Student: The target is bacterial thioredoxin: MVQVVSQENFADSIASGLVLIDFFAEWCGPCKMLTPVLEALAAELPHVTILKVDIDSSPRPAEQYSVSSIPTLILFKDGKEVERSVGLKDKDSLIKLISKHQ

The starting nanobody is: QVQLVESGGGSVQAGGSLRLSCAASGSTSSILLMGWFRQAPGKEREGVAALFRSSGSTYYANSVKGRFTVSLDNAKNTVYLQMNSLKPEDTALYYCAAVEEDDDGDSYEAERFYWGQGTQVTVSA

Modelled complex:
């Protein structure tokens, strides 16, 4: 179950470990299709925290990281962006991206 | 431009099966993903199943896992949804969807999204 993070909790949520953030909006069709992919990914990689940020209710993280299209996934390691992926990707593609930073 | 035409909807008793088809035509070479959404009366449209074209990977909503199977015939650009063990709560208008790579770059959405017109599925108790 992939949790949605509020704007006020965002900084704490990415502060340590491997955290994958999905920037989405409710009006975004492709974003809705990414959700089951992320649930499958979370089940396979329990050491990675996977969270979502709604750009409409929580616009500042998207502004801070220059998210210019959705969906966008950003991988943080100990609070620092180490990868980003724009658009829909399947689970295996995301695993390959994450494995570079374990 | 991508055009999507659904077929295979109908009425069935609870516990029954139906198979939906969705043929894609037009500029199909850039399609990344095909899938299915549904909208029950008085509810928002929800994702049901998705299939990534290049990898063949499939993903399902929790409410349909184990009962529905999505598959693709690449030669025909046709996606199928096999629906088994149907329940009255599966009653909905089912929409085919396709996602293509957006090479335009002027949209906040990373991809382009296309809908079919929908096919009705009705499951009687």
């Amino acid at each position: 179950m992939v949790q949605v993070v509020s704007q006020e909790n965002f900084a704490d949520s990415i502060a340590s470990g491997l955290v994958l953030i999905d920037f989405f909006a409710e009006w975004c069709g492709p974003c809705k299709m990414l959700t089951p992919v992320l649930e499958a990914l979370a089940a396979e990689l329990p050491h990675v925290t996977i969270l979502k940020v709604d750009i409409d209710s929580s616009p500042r993280p998207a502004e801070q990281y220059s998210v210019s299209s959705i969906p966008t996934l950003i991988l943080f390691k100990d609070g620092k962006e180490v990868e980003r992926s724009v658009g829909l990707k399947d689970k295996d593609s995301l695993i390959k991206l994450i494995s570079k930073h374990q | 431009q991508v055009q999507l035409v659904e077929s295979g909807g109908g009425s069935v008793q609870a516990g029954g099966s139906l198979r939906l088809s969705c043929a894609a035509s037009g500029s199909t070479s850039s399609i990344l993903l095909m899938g299915w959404f549904r909208q029950a009366p008085g509810k928002e449209r929800e994702g049901v199943a998705a299939l990534f074209r290049s990898s063949g990977s499939t993903y399902y909503a929790n409410s349909v896992k184990g009962r529905f199977t999505v598959s693709l015939d690449n030669a025909k650009n046709t996606v199928y949804l096999q629906m088994n063990s149907l329940k009255p709560e599966d009653t909905a208008l089912y929409y085919c969807a396709a996602v293509e790579e957006d090479d335009d770059g002027d949209s906040y959405e990373a991809e382009r999204f296309y809908w079919g017109q929908g096919t009705q599925v009705t499951v009687s108790a």

Where do they meet?

Tutor: The binder's CDR3 lies along target W27 to P30, V67 to I70, G87 and L88. CDR1 and the framework meet target M33, while CDR2 covers P36, V37, A40 and L88 to K91. Numbering is sequential along each chain, not by an antibody scheme. All structures and outcomes here are computed predictions, plausible but unverified by measurement.

Student: Taking this as our template, would it bind better or worse after E111->A in CDR3?

Tutor: Worse, the prediction says. E111 rests against target G87 and L88 and hydrogen-bonds to the L88 backbone. Alanine's side chain cannot make that bond, which may be why the mutant has no reliable placement.

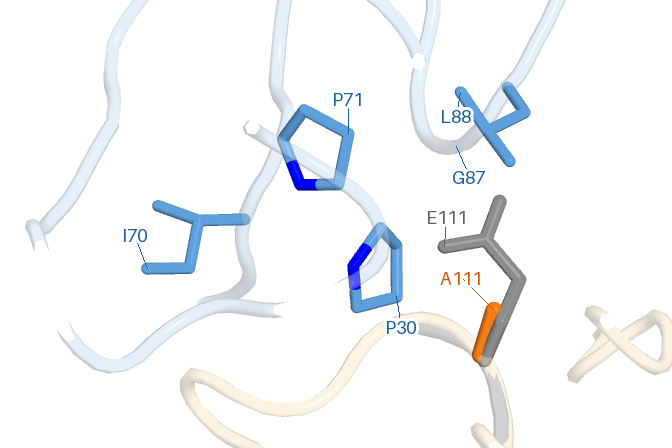
E111->A near target G87 and L88, with the old side chain gray, the new orange and target residues blue. Dashes in these pictures mark polar contacts in a single prediction; the text counts only contacts that most of the models share.

Student: How does the CDR2 mutant Y59->L compare with the template?

Tutor: It is predicted to bind more weakly. Y59 spans target P36, V37, A40 and K91, hydrogen-bonding to the K91 backbone. Leucine lacks both ring and hydroxyl, and its contacts are uncertain.

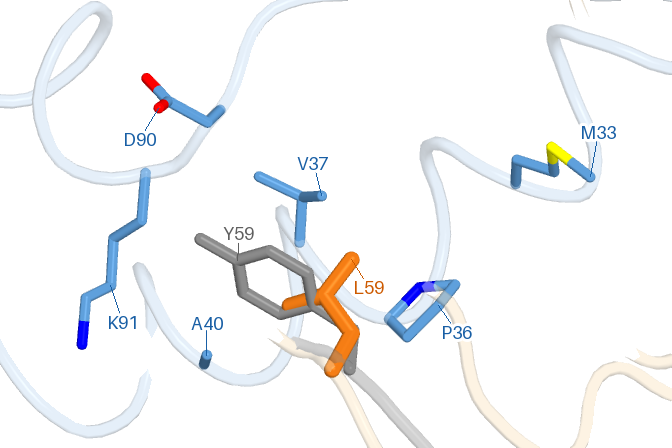
Y59->L near target P36, V37, A40 and K91.

Student: Does F113->Y in CDR3 make a better or a worse binder?

Tutor: A worse one, as modelled. F113 touches target G29, P30 and M33. No clear binding mode emerges with tyrosine; perhaps its hydroxyl is poorly accommodated on this nonpolar patch.

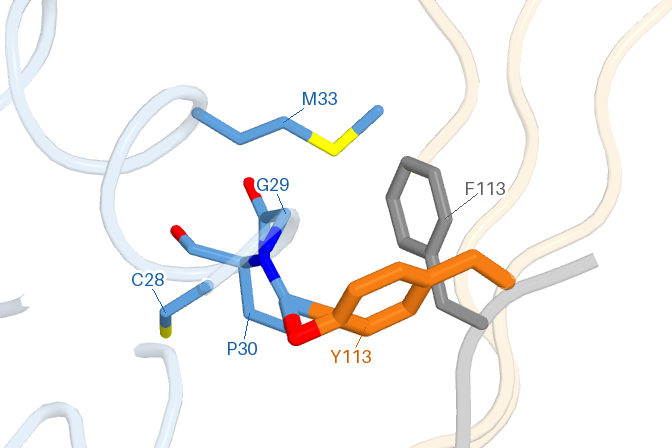
F113->Y near target G29, P30 and M33.

Student: Would binding be better or worse after E111->K?

Tutor: Predicted to be worse, with no dependable pose. Lysine is long but reverses the charge and cannot accept a hydrogen bond. Taken with alanine, this suggests that the target's L88 backbone favors glutamate's carboxylate.

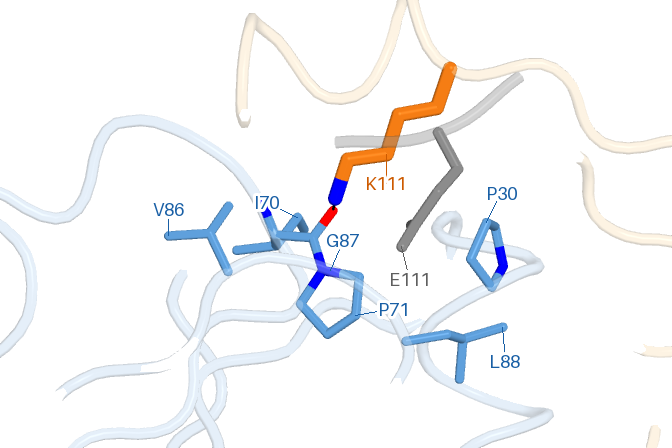
E111->K near target V86, G87 and L88.

Student: Describe how the CDR1 mutant L33->V binds.

Tutor: More tightly than the template, by prediction. Valine keeps the contact with target M33 and adds L88, while binder V99 also gains target M33. The shorter side chain may let the surfaces settle closer. This becomes the template.

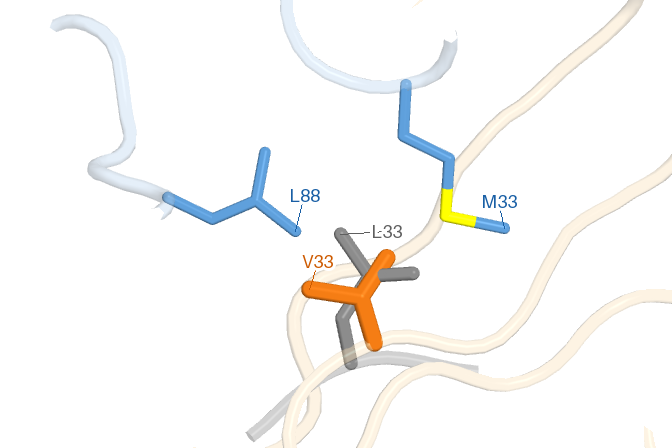
L33->V near target M33 and L88.

Student: Do V99->A and F113->V together in CDR3 make it better or worse?

Tutor: A far better binder, computationally. Position 99 gives up target P30 and L88 but keeps M33; position 113 gives up M33 but keeps G29 and P30. Binder E109 gains target P30, although framework E44 comes near the like-charged target E26. Less bulk may help the loop seat, but neither mutation can be credited alone. Both join the template.

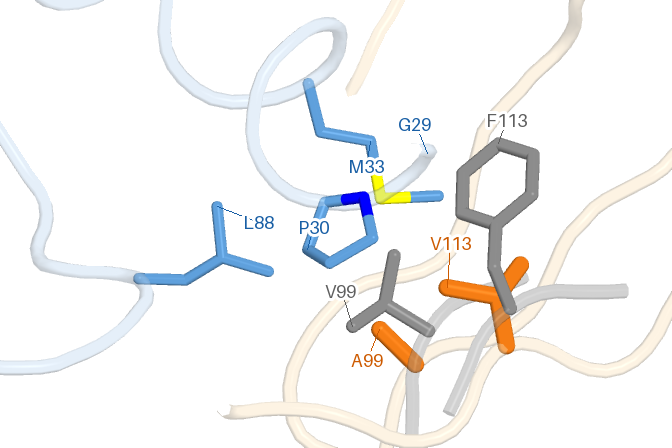
V99->A and F113->V near target G29, P30, M33 and L88.

Student: Would it bind better or worse after Y108->F and E109->D in CDR3?

Tutor: Far worse, in the prediction. Y108 lies against target W27, I55 and S68 to I70, hydrogen-bonding to the V67 backbone; E109 touches target W27, C28 and P30. The mutant cannot be placed reliably, and the lost hydroxyl, the shorter acid or both could be responsible.

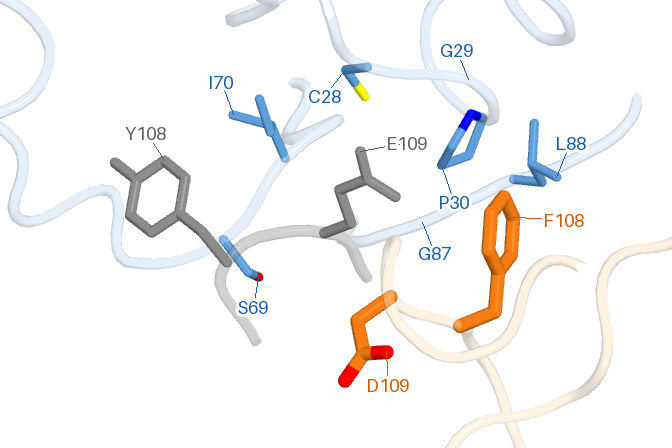
Y108->F and E109->D, laid onto the template's pose, near target C28, P30, S69 and I70.

Student: How does F52->S in CDR2, with E109->I, compare?

Tutor: Its expected binding is much weaker, and its pose unresolved. Serine removes the ring covering target V37 and L88 to D90, while isoleucine puts a branched, uncharged group where glutamate met W27. Either could be costly.

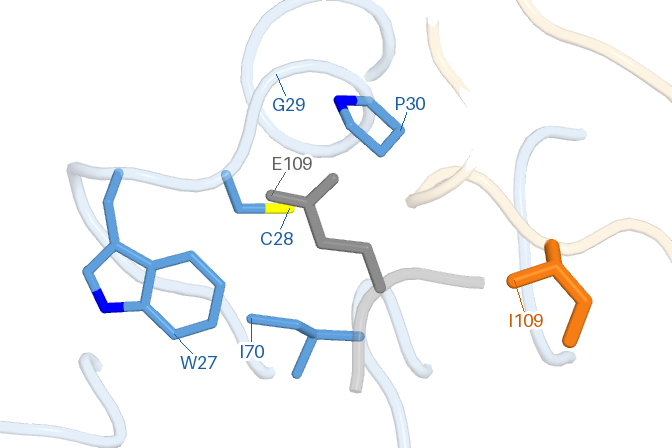
E109->I, laid onto the template's pose, near target W27, C28 and P30.

Student: Do S55->T and Y59->I in CDR2 give a better or a worse binder?

Tutor: A far worse one is predicted. S55 hydrogen-bonds to target D90, and threonine's extra methyl might disturb that. Isoleucine cannot replace tyrosine's bond to the target's K91 backbone. With no trustworthy structure, both remain guesses.

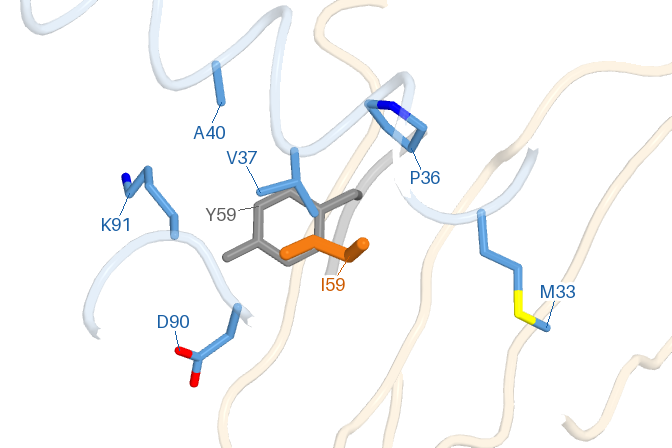
Y59->I near target P36, V37, A40 and K91.

Student: Better or worse after F52->L and Y108->L?

Tutor: Much worse, as computed, with no settled placement. Leucine is hydrophobic, but may not fill the space of a flat ring against target V37 and L88, or against W27 and I70. The two effects cannot be separated.

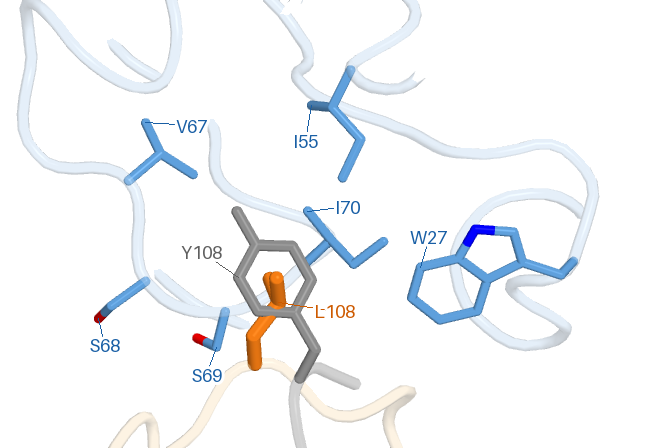
Y108->L near target W27, I55, V67 and I70.

Student: How does the mutant with A99->K and E109->D bind?

Tutor: Far more weakly than the template, the prediction suggests. Lysine brings length and charge where alanine touches the target's nonpolar M33, and aspartate may fall short of W27 and P30. The new contacts are unclear, and E109->D again comes paired, so its own cost is unknown.

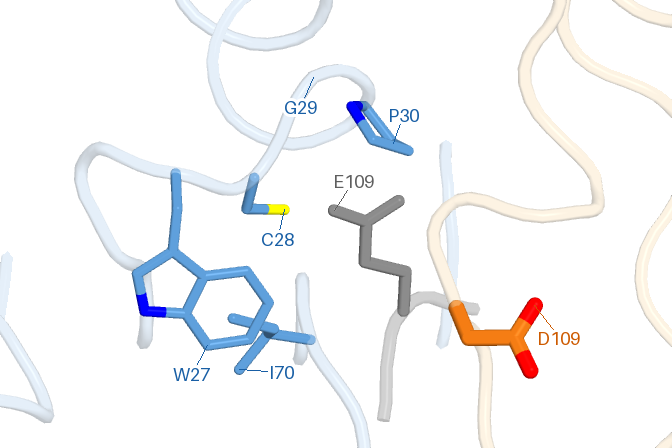
E109->D near target W27, C28 and P30.

Student: Does S55->Y alone make a better or a worse binder?

Tutor: A much worse one, as modelled. Tyrosine keeps a hydroxyl but carries it much farther out, probably too far to reproduce serine's bond to target D90. No convincing pose emerges.

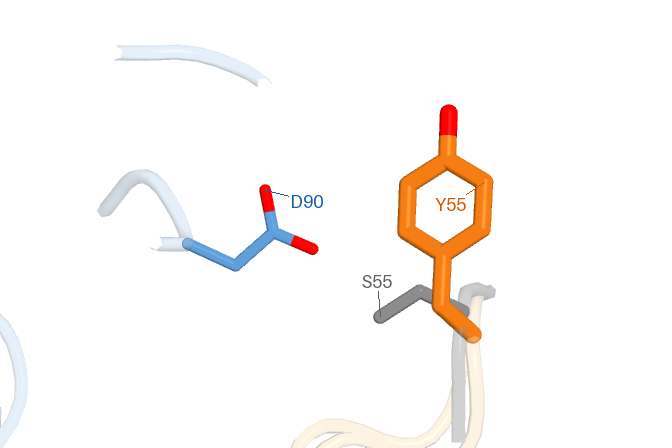
S55->Y near target D90.

Student: Would binding be better or worse after Y108->R and E109->Y?

Tutor: Neither; it is predicted to be similar. Arginine loses tyrosine's packing and its bond to target V67, but forms a salt bridge with D56 and keeps the backbone pairing with I70. Binder Y109 touches target C28 and I70, leaving W27 and P30, and binder A110 gains a backbone hydrogen bond to target S69. Gains seem to offset losses, and the template stays.

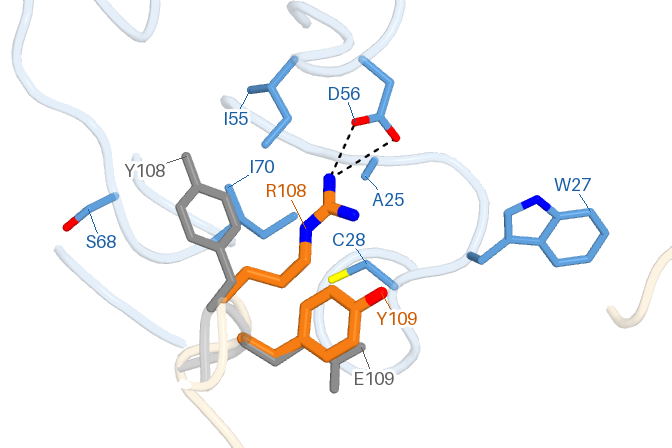
Y108->R and E109->Y near target W27, C28, D56 and I70.

Student: Describe Y59->W with Y108->L against the template.

Tutor: Predicted binding is far weaker, and the arrangement uncertain. Tryptophan is larger than tyrosine and lacks its hydroxyl, so it may fit poorly by target P36 and K91. Leucine forfeits the side-chain bond to target V67. Either or both may matter.

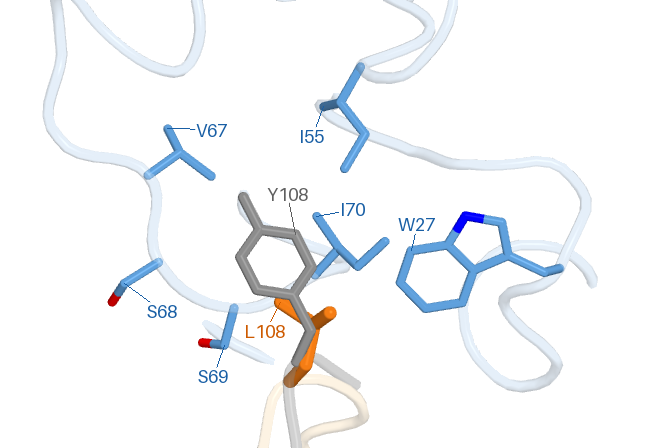
Y108->L near target W27, V67, S69 and I70.

Student: Is the binder better or worse with S55->G?

Tutor: Far worse, by prediction, with no well-defined pose. Glycine removes the hydroxyl available to target D90 and may loosen CDR2. Since tyrosine also loses, serine seems to offer a suitable group at a suitable distance.

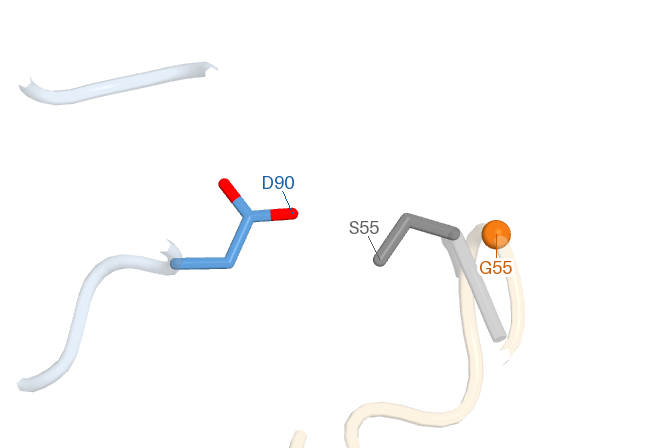
S55->G near target D90.

Student: Would it bind better or worse after F52->Y and Y108->H?

Tutor: Much worse is the expectation. Position 52 gains a hydroxyl near target V37 and L88 to D90, while histidine probably cannot reach the V67 backbone as tyrosine does. Without a credible pose, the contacts cannot say which matters.

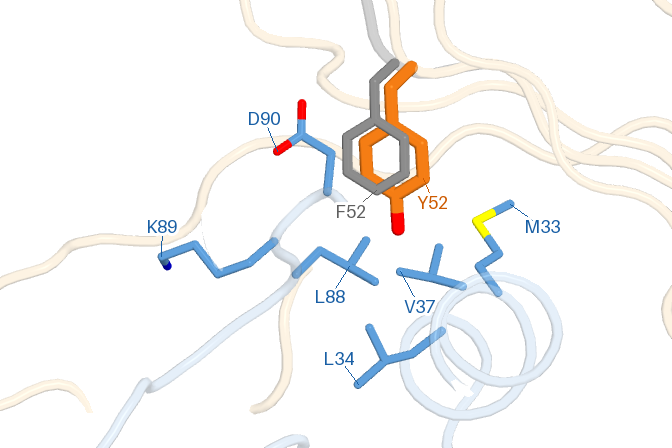
F52->Y near target V37, L88, K89 and D90.

Student: Which design is best overall?

Tutor: The one carrying L33->V, V99->A and F113->V, with a confidently modelled interface and far better predicted binding than the start: QVQLVESGGGSVQAGGSLRLSCAASGSTSSILVMGWFRQAPGKEREGVAALFRSSGSTYYANSVKGRFTVSLDNAKNTVYLQMNSLKPEDTALYYCAAAEEDDDGDSYEAERVYWGQGTQVTVSA

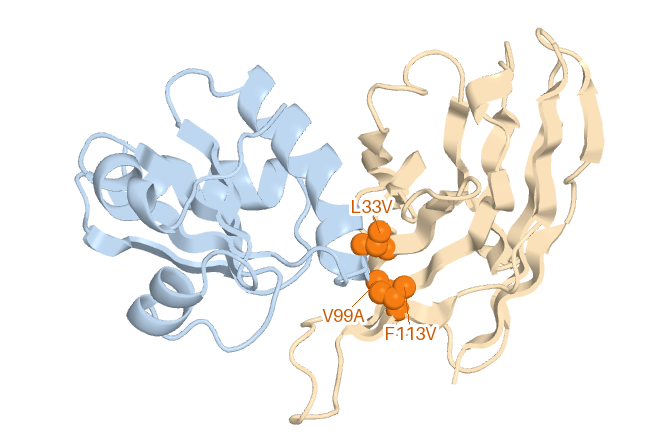
The final complex, with target pale blue, binder pale orange and the side chains from L33->V, V99->A and F113->V as orange spheres.

Student: What does this target want from a binder?

Tutor: The predictions favor small nonpolar side chains facing target G29, P30, M33 and L88: valine at binder position 33, and alanine at 99 together with valine at 113. Around them, they favor keeping binder F52 against target V37 and L88, Y59 bonded to K91, S55 to D90, and E111 to L88.

Binder Y108 and E109 cover target W27, while the backbones of 108 and 110 pair with target I70. Arginine at 108 with tyrosine at 109 is a comparable alternative.

The predictions argue against replacing binder S55, Y59 or E111, or putting tyrosine at 113. Changes at 52, lysine at 99 and the other substitutions at 108 and 109 also look unfavorable, though that evidence comes only from paired mutations.